# Reading an antibody interface on MbtH, one change at a time

The surface this antibody covers on the bacterial protein MbtH runs across strands rich in hydrophobic side chains and onto neighboring loops and helices dotted with charges. The binder is an Fv, made of heavy chain (HC) and light chain (LC) variable domains. All structures and binding outcomes here are computed predictions, not measurements.

Target: MSEDNTRYRVVVNHEEQYSIWPEDRELPPGWRDAGKTGLKDECLAYIHEVWTDMRPLSLRKRMERPEE

Starting design: VH: EVQLVESGGGLVQPGGSLRLSCAASGFTFSDYWMNWVRQAPGKGLEWVGEIYNKVNNYTTHYAESVKGRFTISRDDSKNSLYLQMNSLKTEDTAVYYCARNGIPLVLDDDDDQLKFPWGQGTTVTVSS VL: DIVMTQTPLSLSVTPGQPASISCKSSQSLLADDGNAYLNWVLQKPGQSPQRLIYEASNRDSGVPDRFSGSGSGTDFTLKISRVEAEDVGVYYCMQGLDLWTFGQGTKLEIK

Backbone model:
Amino acid sequence: MSEDNTRYRVVVNHEEQYSIWPEDRELPPGWRDAGKTGLKDECLAYIHEVWTDMRPLSLRKRMERPEE
Amino acid sequence: EVQLVESGGGLVQPGGSLRLSCAASGFTFSDYWMNWVRQAPGKGLEWVGEIYNKVNNYTTHYAESVKGRFTISRDDSKNSLYLQMNSLKTEDTAVYYCARNGIPLVLDDDDDQLKFPWGQGTTVTVSS
Amino acid sequence: DIVMTQTPLSLSVTPGQPASISCKSSQSLLADDGNAYLNWVLQKPGQSPQRLIYEASNRDSGVPDRFSGSGSGTDFTLKISRVEAEDVGVYYCMQGLDLWTFGQGTKLEIK
């Protein structure tokens, strides 16, 4: 009953934040393919491995290279 | 329908402890980051802290005013978010709201994933 | 900490007239895609807060088109083209770039 057989694609936005999207649909605006597909748990395991700094990219850049 | 319901508020003396709960329904709670926000009587909104989902290791962050005294946790099997408040001060008197936040782990065409629901709040009064 | 400063803190408006609320952040809220980490939140009397605008200019579902948000970087504006009685409440700007920080709130009243 609760088995999720939907295949997903891992997607990433310009702020290097990750999510999953149904594999059979066009990518939502602002998101690009992160190169991983599979069942939900497989995609979430991949996100767990690759998304290690959850601060948005814009914040990370400012903290690493402070400007005026 | 997406719903968040806080409970566990009450009257407590300074230095005391209280545990708040937030029951979630109508969405996949385990996919979302969650927040606590409070509002002192007659005052504006103040962020208290956040907790990430399992994929992001349940990482927590806290406002400086509560760091070391408050602990956020969650139980995904019970669709519940918690706030443990220790060493309470009179300035902690507020209505406490839970709020859903973060980019949902499962993007979908469903507009429900873009919603920003808040609970109705539970009142904590810290008074001697 | 990113500080959010709202002006005015209180606003009395005749029904049908426009209203404008300003919000300034102590740091840029601009994302690399040109959007901003700025939300507008309304708390009606006796109710919980609700989001009206996200990413500075996008209305949430069900929000009337008389509400519009604009701005980028550090300066943001919420406009209500024709204030109605149901618009009464306290409006907060909120940044979501580095944790959350709220402005002080702007109380909107009908006169």

Numbering is sequential along each chain, not by an antibody scheme. Each candidate is built from, and compared with, the best design so far: the incumbent.

## HC CDR3 and LC CDR1

Q: HC D109E would impair recognition of the target. True?

A: Not true; predicted recognition stays steady, and the starting design remains the incumbent. In CDR3, HC Asp109 forms a salt bridge with target Arg25. The longer glutamate rests against target Trp21 instead, apparently an even trade.

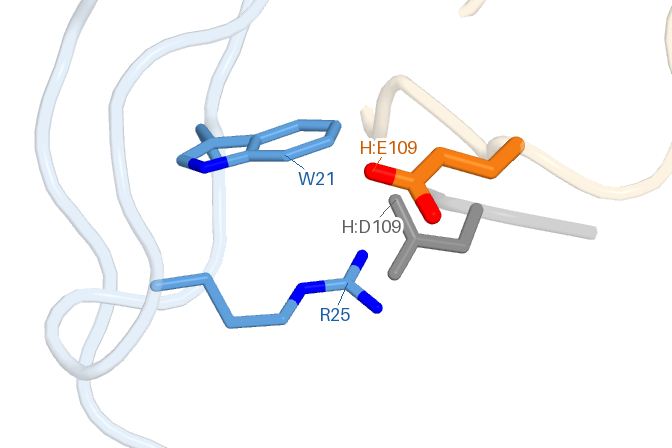
HC D109E beside target Trp21 and Arg25, with the old side chain gray, the new one orange and target residues blue. These views use one predicted model apiece and draw its polar contacts as dashes; some don't hold up in repeat predictions, and the text doesn't count them.

Q: Say we engineer LC S28D into the binder. Gain, loss, or no real change in binding?

A: No real change is predicted, so it is not kept. LC Ser28 has a backbone hydrogen bond with target Arg62. Aspartate retains it and adds packing and a salt bridge there, but HC Leu105 loses its backbone hydrogen bond to target Ser19. An extra charge pair need not improve the whole interface.

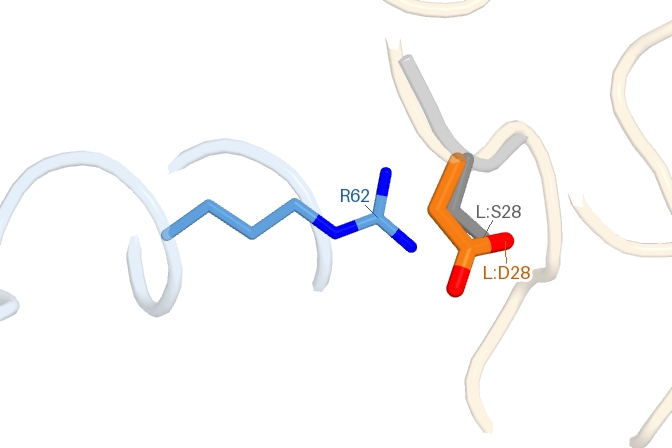
LC S28D beside target Arg62.

Q: Does HC L105F reduce the binder's affinity?

A: Yes, predicted affinity falls sharply. HC Leu105 lies against target Leu44, with backbone hydrogen bonds to target Ser19 and Ile20. With phenylalanine, no reliable bound arrangement emerges. The rigid ring may be too bulky to let the backbones pair.

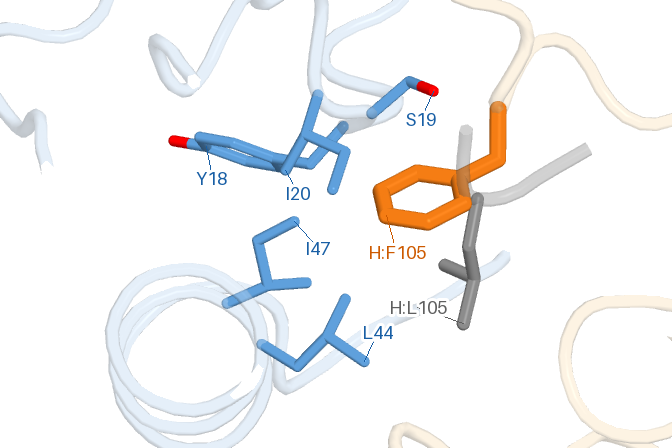
HC L105F overlaid on the incumbent's pose, near target Ser19, Ile20 and Leu44.

Q: What's the binding outcome of LC D32E?

A: A predicted improvement, and this candidate becomes the incumbent. LC Asp32 has a salt bridge to target Lys61 and backbone hydrogen bonds to target Glu15 and Ser58, while sitting near Glu15's like charge. Glutamate keeps all this and also packs against target His14, Glu15, Leu57 and Lys61. Its extra methylene probably gives a closer fit, although LC Leu30 loses a backbone hydrogen bond to target Arg62.

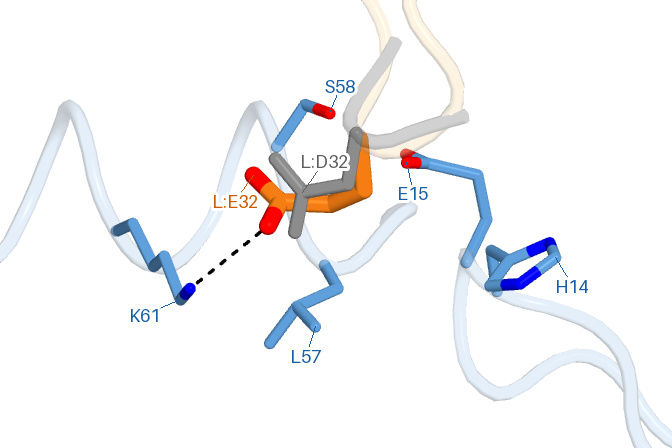
LC D32E among target His14, Glu15, Leu57, Ser58 and Lys61.

## HC CDR2, LC CDR1 and the acidic stretch of HC CDR3

Q: Is binding preserved, improved, or reduced following HC N56I/D108V?

A: Greatly reduced, in the prediction. HC Asn56 in CDR2 leans on target Trp51 and Met54, while HC Asp108 only grazes target Trp21 and Arg25. With branched hydrophobic replacements at both, the complex cannot be modelled confidently, and neither change can be singled out.

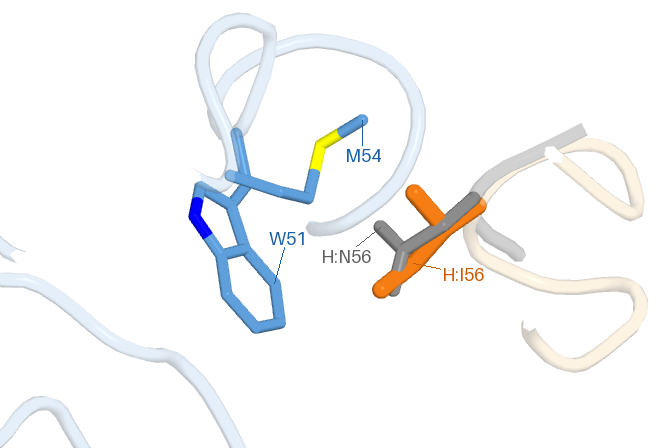
HC N56I overlaid on the incumbent's pose, near target Trp51 and Met54.

Q: LC L29E/E32Y would impair recognition. True?

A: True; predicted recognition is badly impaired. LC Leu29 has no consistent target contact, whereas LC Glu32 pairs with target Lys61. The candidate's placement is uncertain. Tyrosine cannot make that salt bridge, and a charge at LC position 29 might disturb the loop; either could matter.

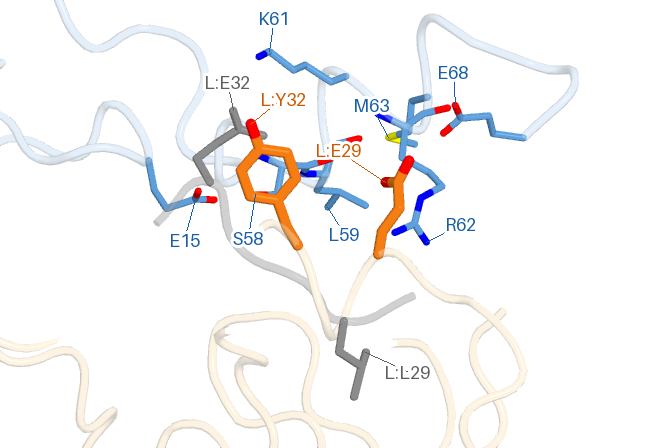
LC L29E/E32Y overlaid on the incumbent's pose, near target Glu15, Ser58, Lys61 and Arg62.

Q: Say we put HC D109E into the incumbent, which now carries LC Glu32. Gain, loss, or no real change?

A: No real change in modelled binding, and the incumbent stays. The salt bridge to target Arg25 again gives way to packing on target Trp21. HC Ile103 also loses contact with target Gln17, at no evident cost.

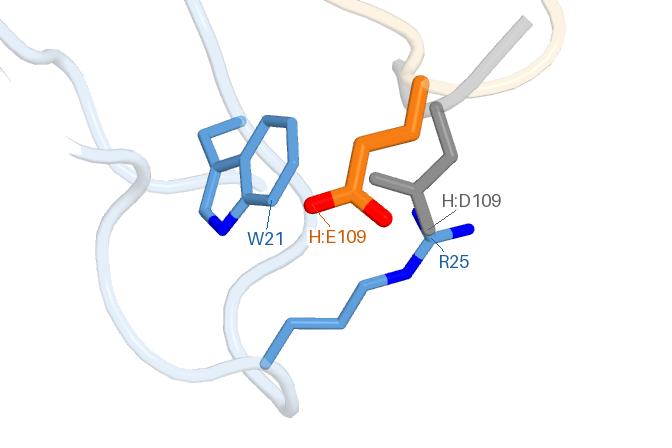
HC D109E near target Trp21 and Arg25.

Q: Does HC D108S reduce affinity?

A: No, predicted affinity seems steady, and the change is not adopted. HC Asp108 brushes target Trp21 and Arg25; the smaller, neutral serine brushes only Trp21. This acid seems to contribute little.

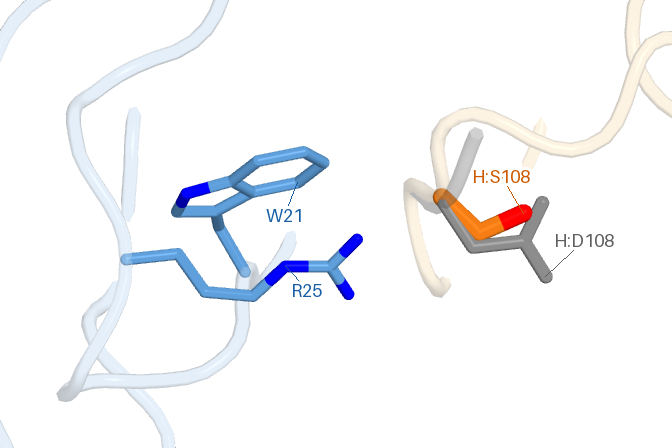
HC D108S near target Trp21 and Arg25.

## Both CDR3 loops and their neighbors

Q: What's the binding outcome of LC G96D?

A: A large predicted reduction. Neither residue makes steady target contact from this CDR3 position, though HC Leu105 loses its backbone hydrogen bond to target Ser19. That bond also disappears with the harmless LC S28D, so the contacts don't explain the result. Glycine may permit a loop shape that aspartate cannot.

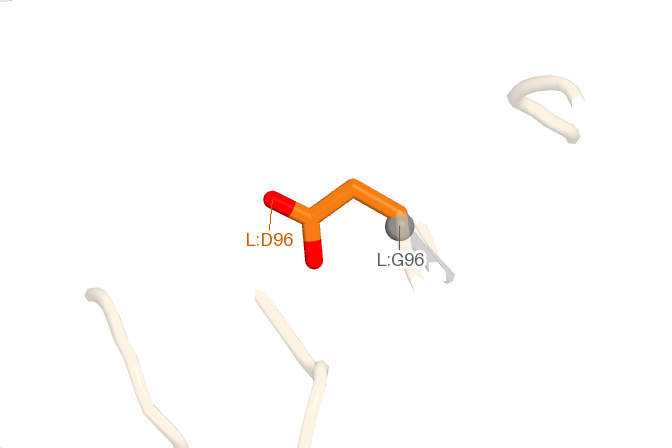
LC G96D, with no target residue close enough to draw.

Q: Is binding preserved, improved, or reduced following HC V106D/LC Q27W?

A: Modelled binding is severely reduced. HC Val106 sits against target Ile20, and LC Gln27 scarcely reaches target Arg62. No dependable pose emerges for the candidate. Placing a charge against isoleucine is a plausible cause, but the bulky tryptophan may contribute.

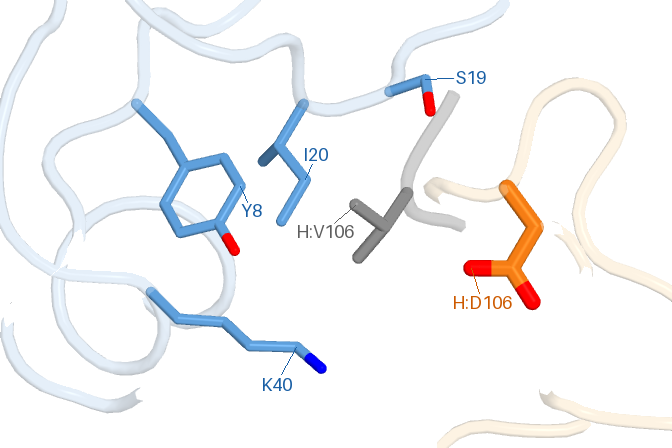
HC V106D near target Tyr8, Ser19, Ile20 and Lys40.

Q: HC D108A/LC Y37I would impair recognition. True?

A: True, and the predicted loss is large. LC Tyr37 hydrogen-bonds to target Glu15 and packs against it and target Pro56. Isoleucine offers neither ring nor hydroxyl, and the complex becomes uncertain. Since the peripheral HC Asp108 tolerates serine, the tyrosine is the likelier explanation, though it is not tested alone.

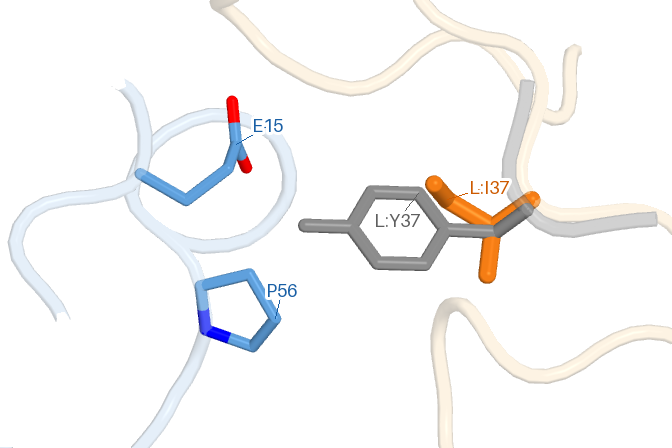
LC Y37I overlaid on the incumbent's pose, near target Glu15 and Pro56.

Q: Say we engineer in HC D109Y. Gain, loss, or no real change?

A: A heavy predicted loss. Tyrosine cannot form aspartate's salt bridge with target Arg25, and the binder finds no convincing placement. Yet glutamate gives up that bridge harmlessly, so the trouble is more likely the ring's bulk or the missing negative charge.

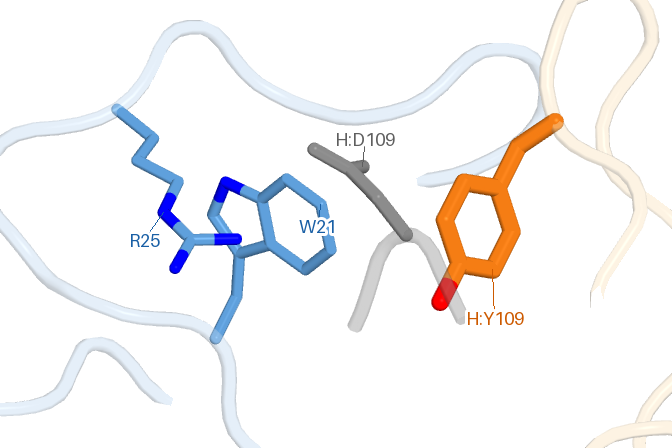
HC D109Y overlaid on the incumbent's pose, near target Trp21 and Arg25.

## Across the target's strands and helices

Q: Does HC N53S/D108S reduce affinity?

A: No, predicted affinity increases, and both changes join LC D32E in the incumbent. HC position 53, in CDR2, has no steady target contact before or after, and HC Ser108 just skims target Trp21. LC Leu30 regains its backbone hydrogen bond to target Arg62, while HC Ile103 loses its packing on target Gln17 and HC Leu105 its bond to target Ser19. HC D108S alone is neutral, which points to HC N53S or the combination, but the contacts offer no clear mechanism.

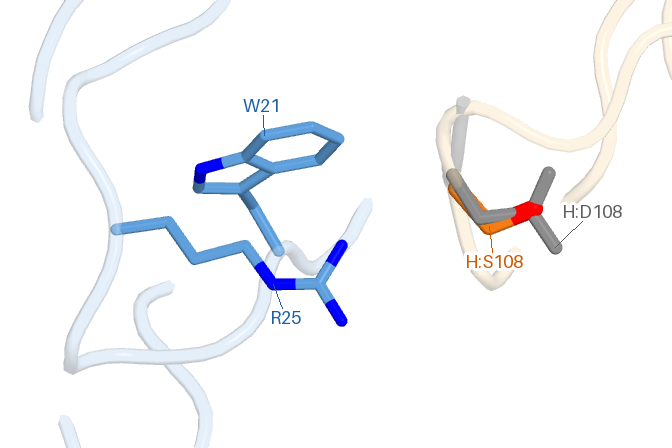
HC D108S beside target Trp21 and Arg25.

Q: What's the binding outcome of HC V55I/L107R?

A: A steep predicted reduction. HC Val55 touches target Leu44 and Ile47 and has a backbone hydrogen bond to target His48. HC Leu107 nestles against target Ser19, Trp21 and Trp31, pairing backbones with target Ile20. The candidate has no trustworthy pose. Arginine probably suits this hydrophobic patch poorly, though the larger isoleucine could also crowd the helix.

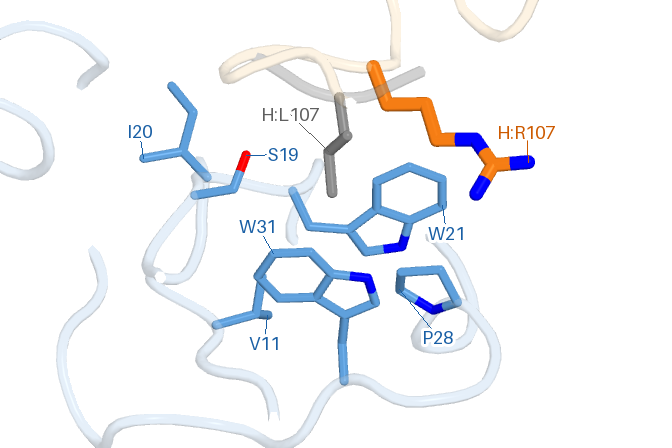
HC L107R among target Ser19, Ile20, Trp21 and Trp31.

Q: Is binding preserved, improved, or reduced following LC E32D?

A: Reduced, by prediction, so glutamate stays. Aspartate keeps the salt bridge and backbone hydrogen bonds but gives up packing on target His14, Glu15, Leu57 and Lys61. LC Ala31 gains contact with target Glu15, apparently too little to compensate. The reversal supports the idea that length matters here.

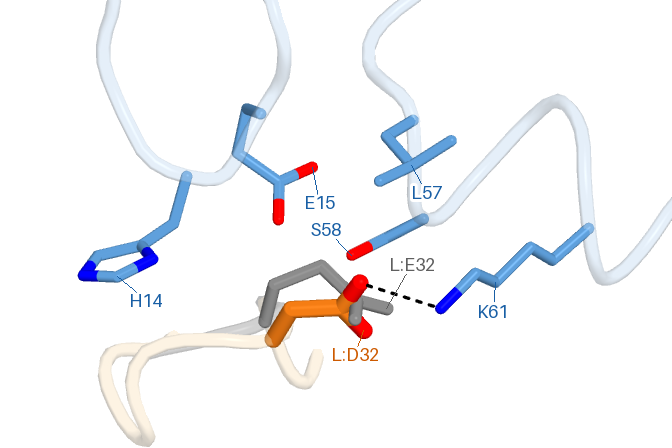
LC E32D among target His14, Glu15, Leu57, Ser58 and Lys61.

Q: With HC Ser108 now next door, HC D109E would impair recognition. True?

A: Not true; computed recognition holds steady, and the incumbent is unchanged. Once more, contact with target Trp21 replaces the salt bridge to target Arg25.

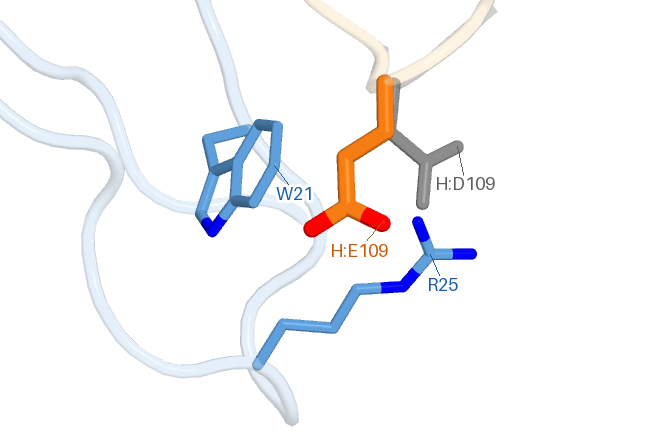
HC D109E alongside target Trp21 and Arg25.

Q: Say we engineer in HC N56D. Gain, loss, or no real change?

A: A large predicted loss, so asparagine stays. Both residues pack against target Met54, and the candidate even adds packing of HC Ile103 on target Gln17 and LC Ala31 on target Glu15. The contacts don't account for the drop. One possibility is the cost of stripping water from a charge beside methionine.

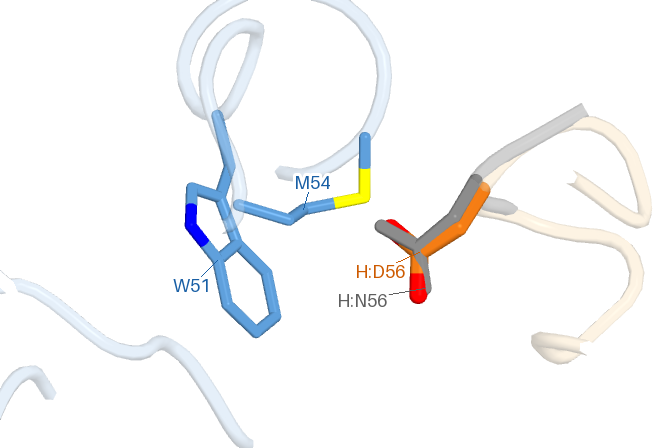
HC N56D near target Trp51 and Met54.

## What MbtH wants from a binder

The best design carries HC N53S/D108S and LC D32E. It is predicted to bind far better than the start, with moderate confidence in the modelled interface.

Final design: VH: EVQLVESGGGLVQPGGSLRLSCAASGFTFSDYWMNWVRQAPGKGLEWVGEIYSKVNNYTTHYAESVKGRFTISRDDSKNSLYLQMNSLKTEDTAVYYCARNGIPLVLSDDDDQLKFPWGQGTTVTVSS VL: DIVMTQTPLSLSVTPGQPASISCKSSQSLLAEDGNAYLNWVLQKPGQSPQRLIYEASNRDSGVPDRFSGSGSGTDFTLKISRVEAEDVGVYYCMQGLDLWTFGQGTKLEIK

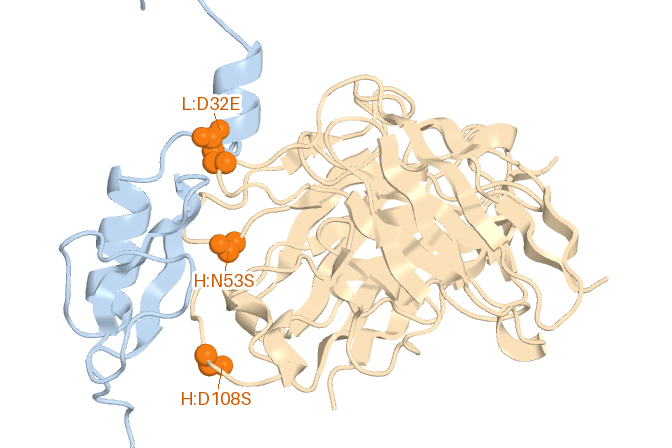
The final complex, with the target pale blue, the binder pale orange and side chains that differ from the start as orange spheres.

The predictions favor an HC CDR3 that pairs its backbone with target Ile20 and presents aliphatic side chains: HC Leu105 against target Leu44, HC Val106 against target Tyr8 and Ile20, and HC Leu107 against target Trp21 and Trp31. Either acid serves at HC position 109, and serine suits HC positions 53 and 108 together. Around target Met54, the modelled interface uses aromatic HC Trp33 and Tyr52 with neutral HC Asn56.

On the light chain, the predictions favor glutamate at position 32, long enough to pack while pairing with target Lys61. They also favor keeping LC Gly96 and probably LC Tyr37, which meets target Glu15 and Pro56.

They argue against phenylalanine at HC position 105, tyrosine at HC position 109, and aspartate at HC position 56 or LC position 96. Charges at HC positions 106 and 107 also look best avoided, although that evidence comes only from paired changes.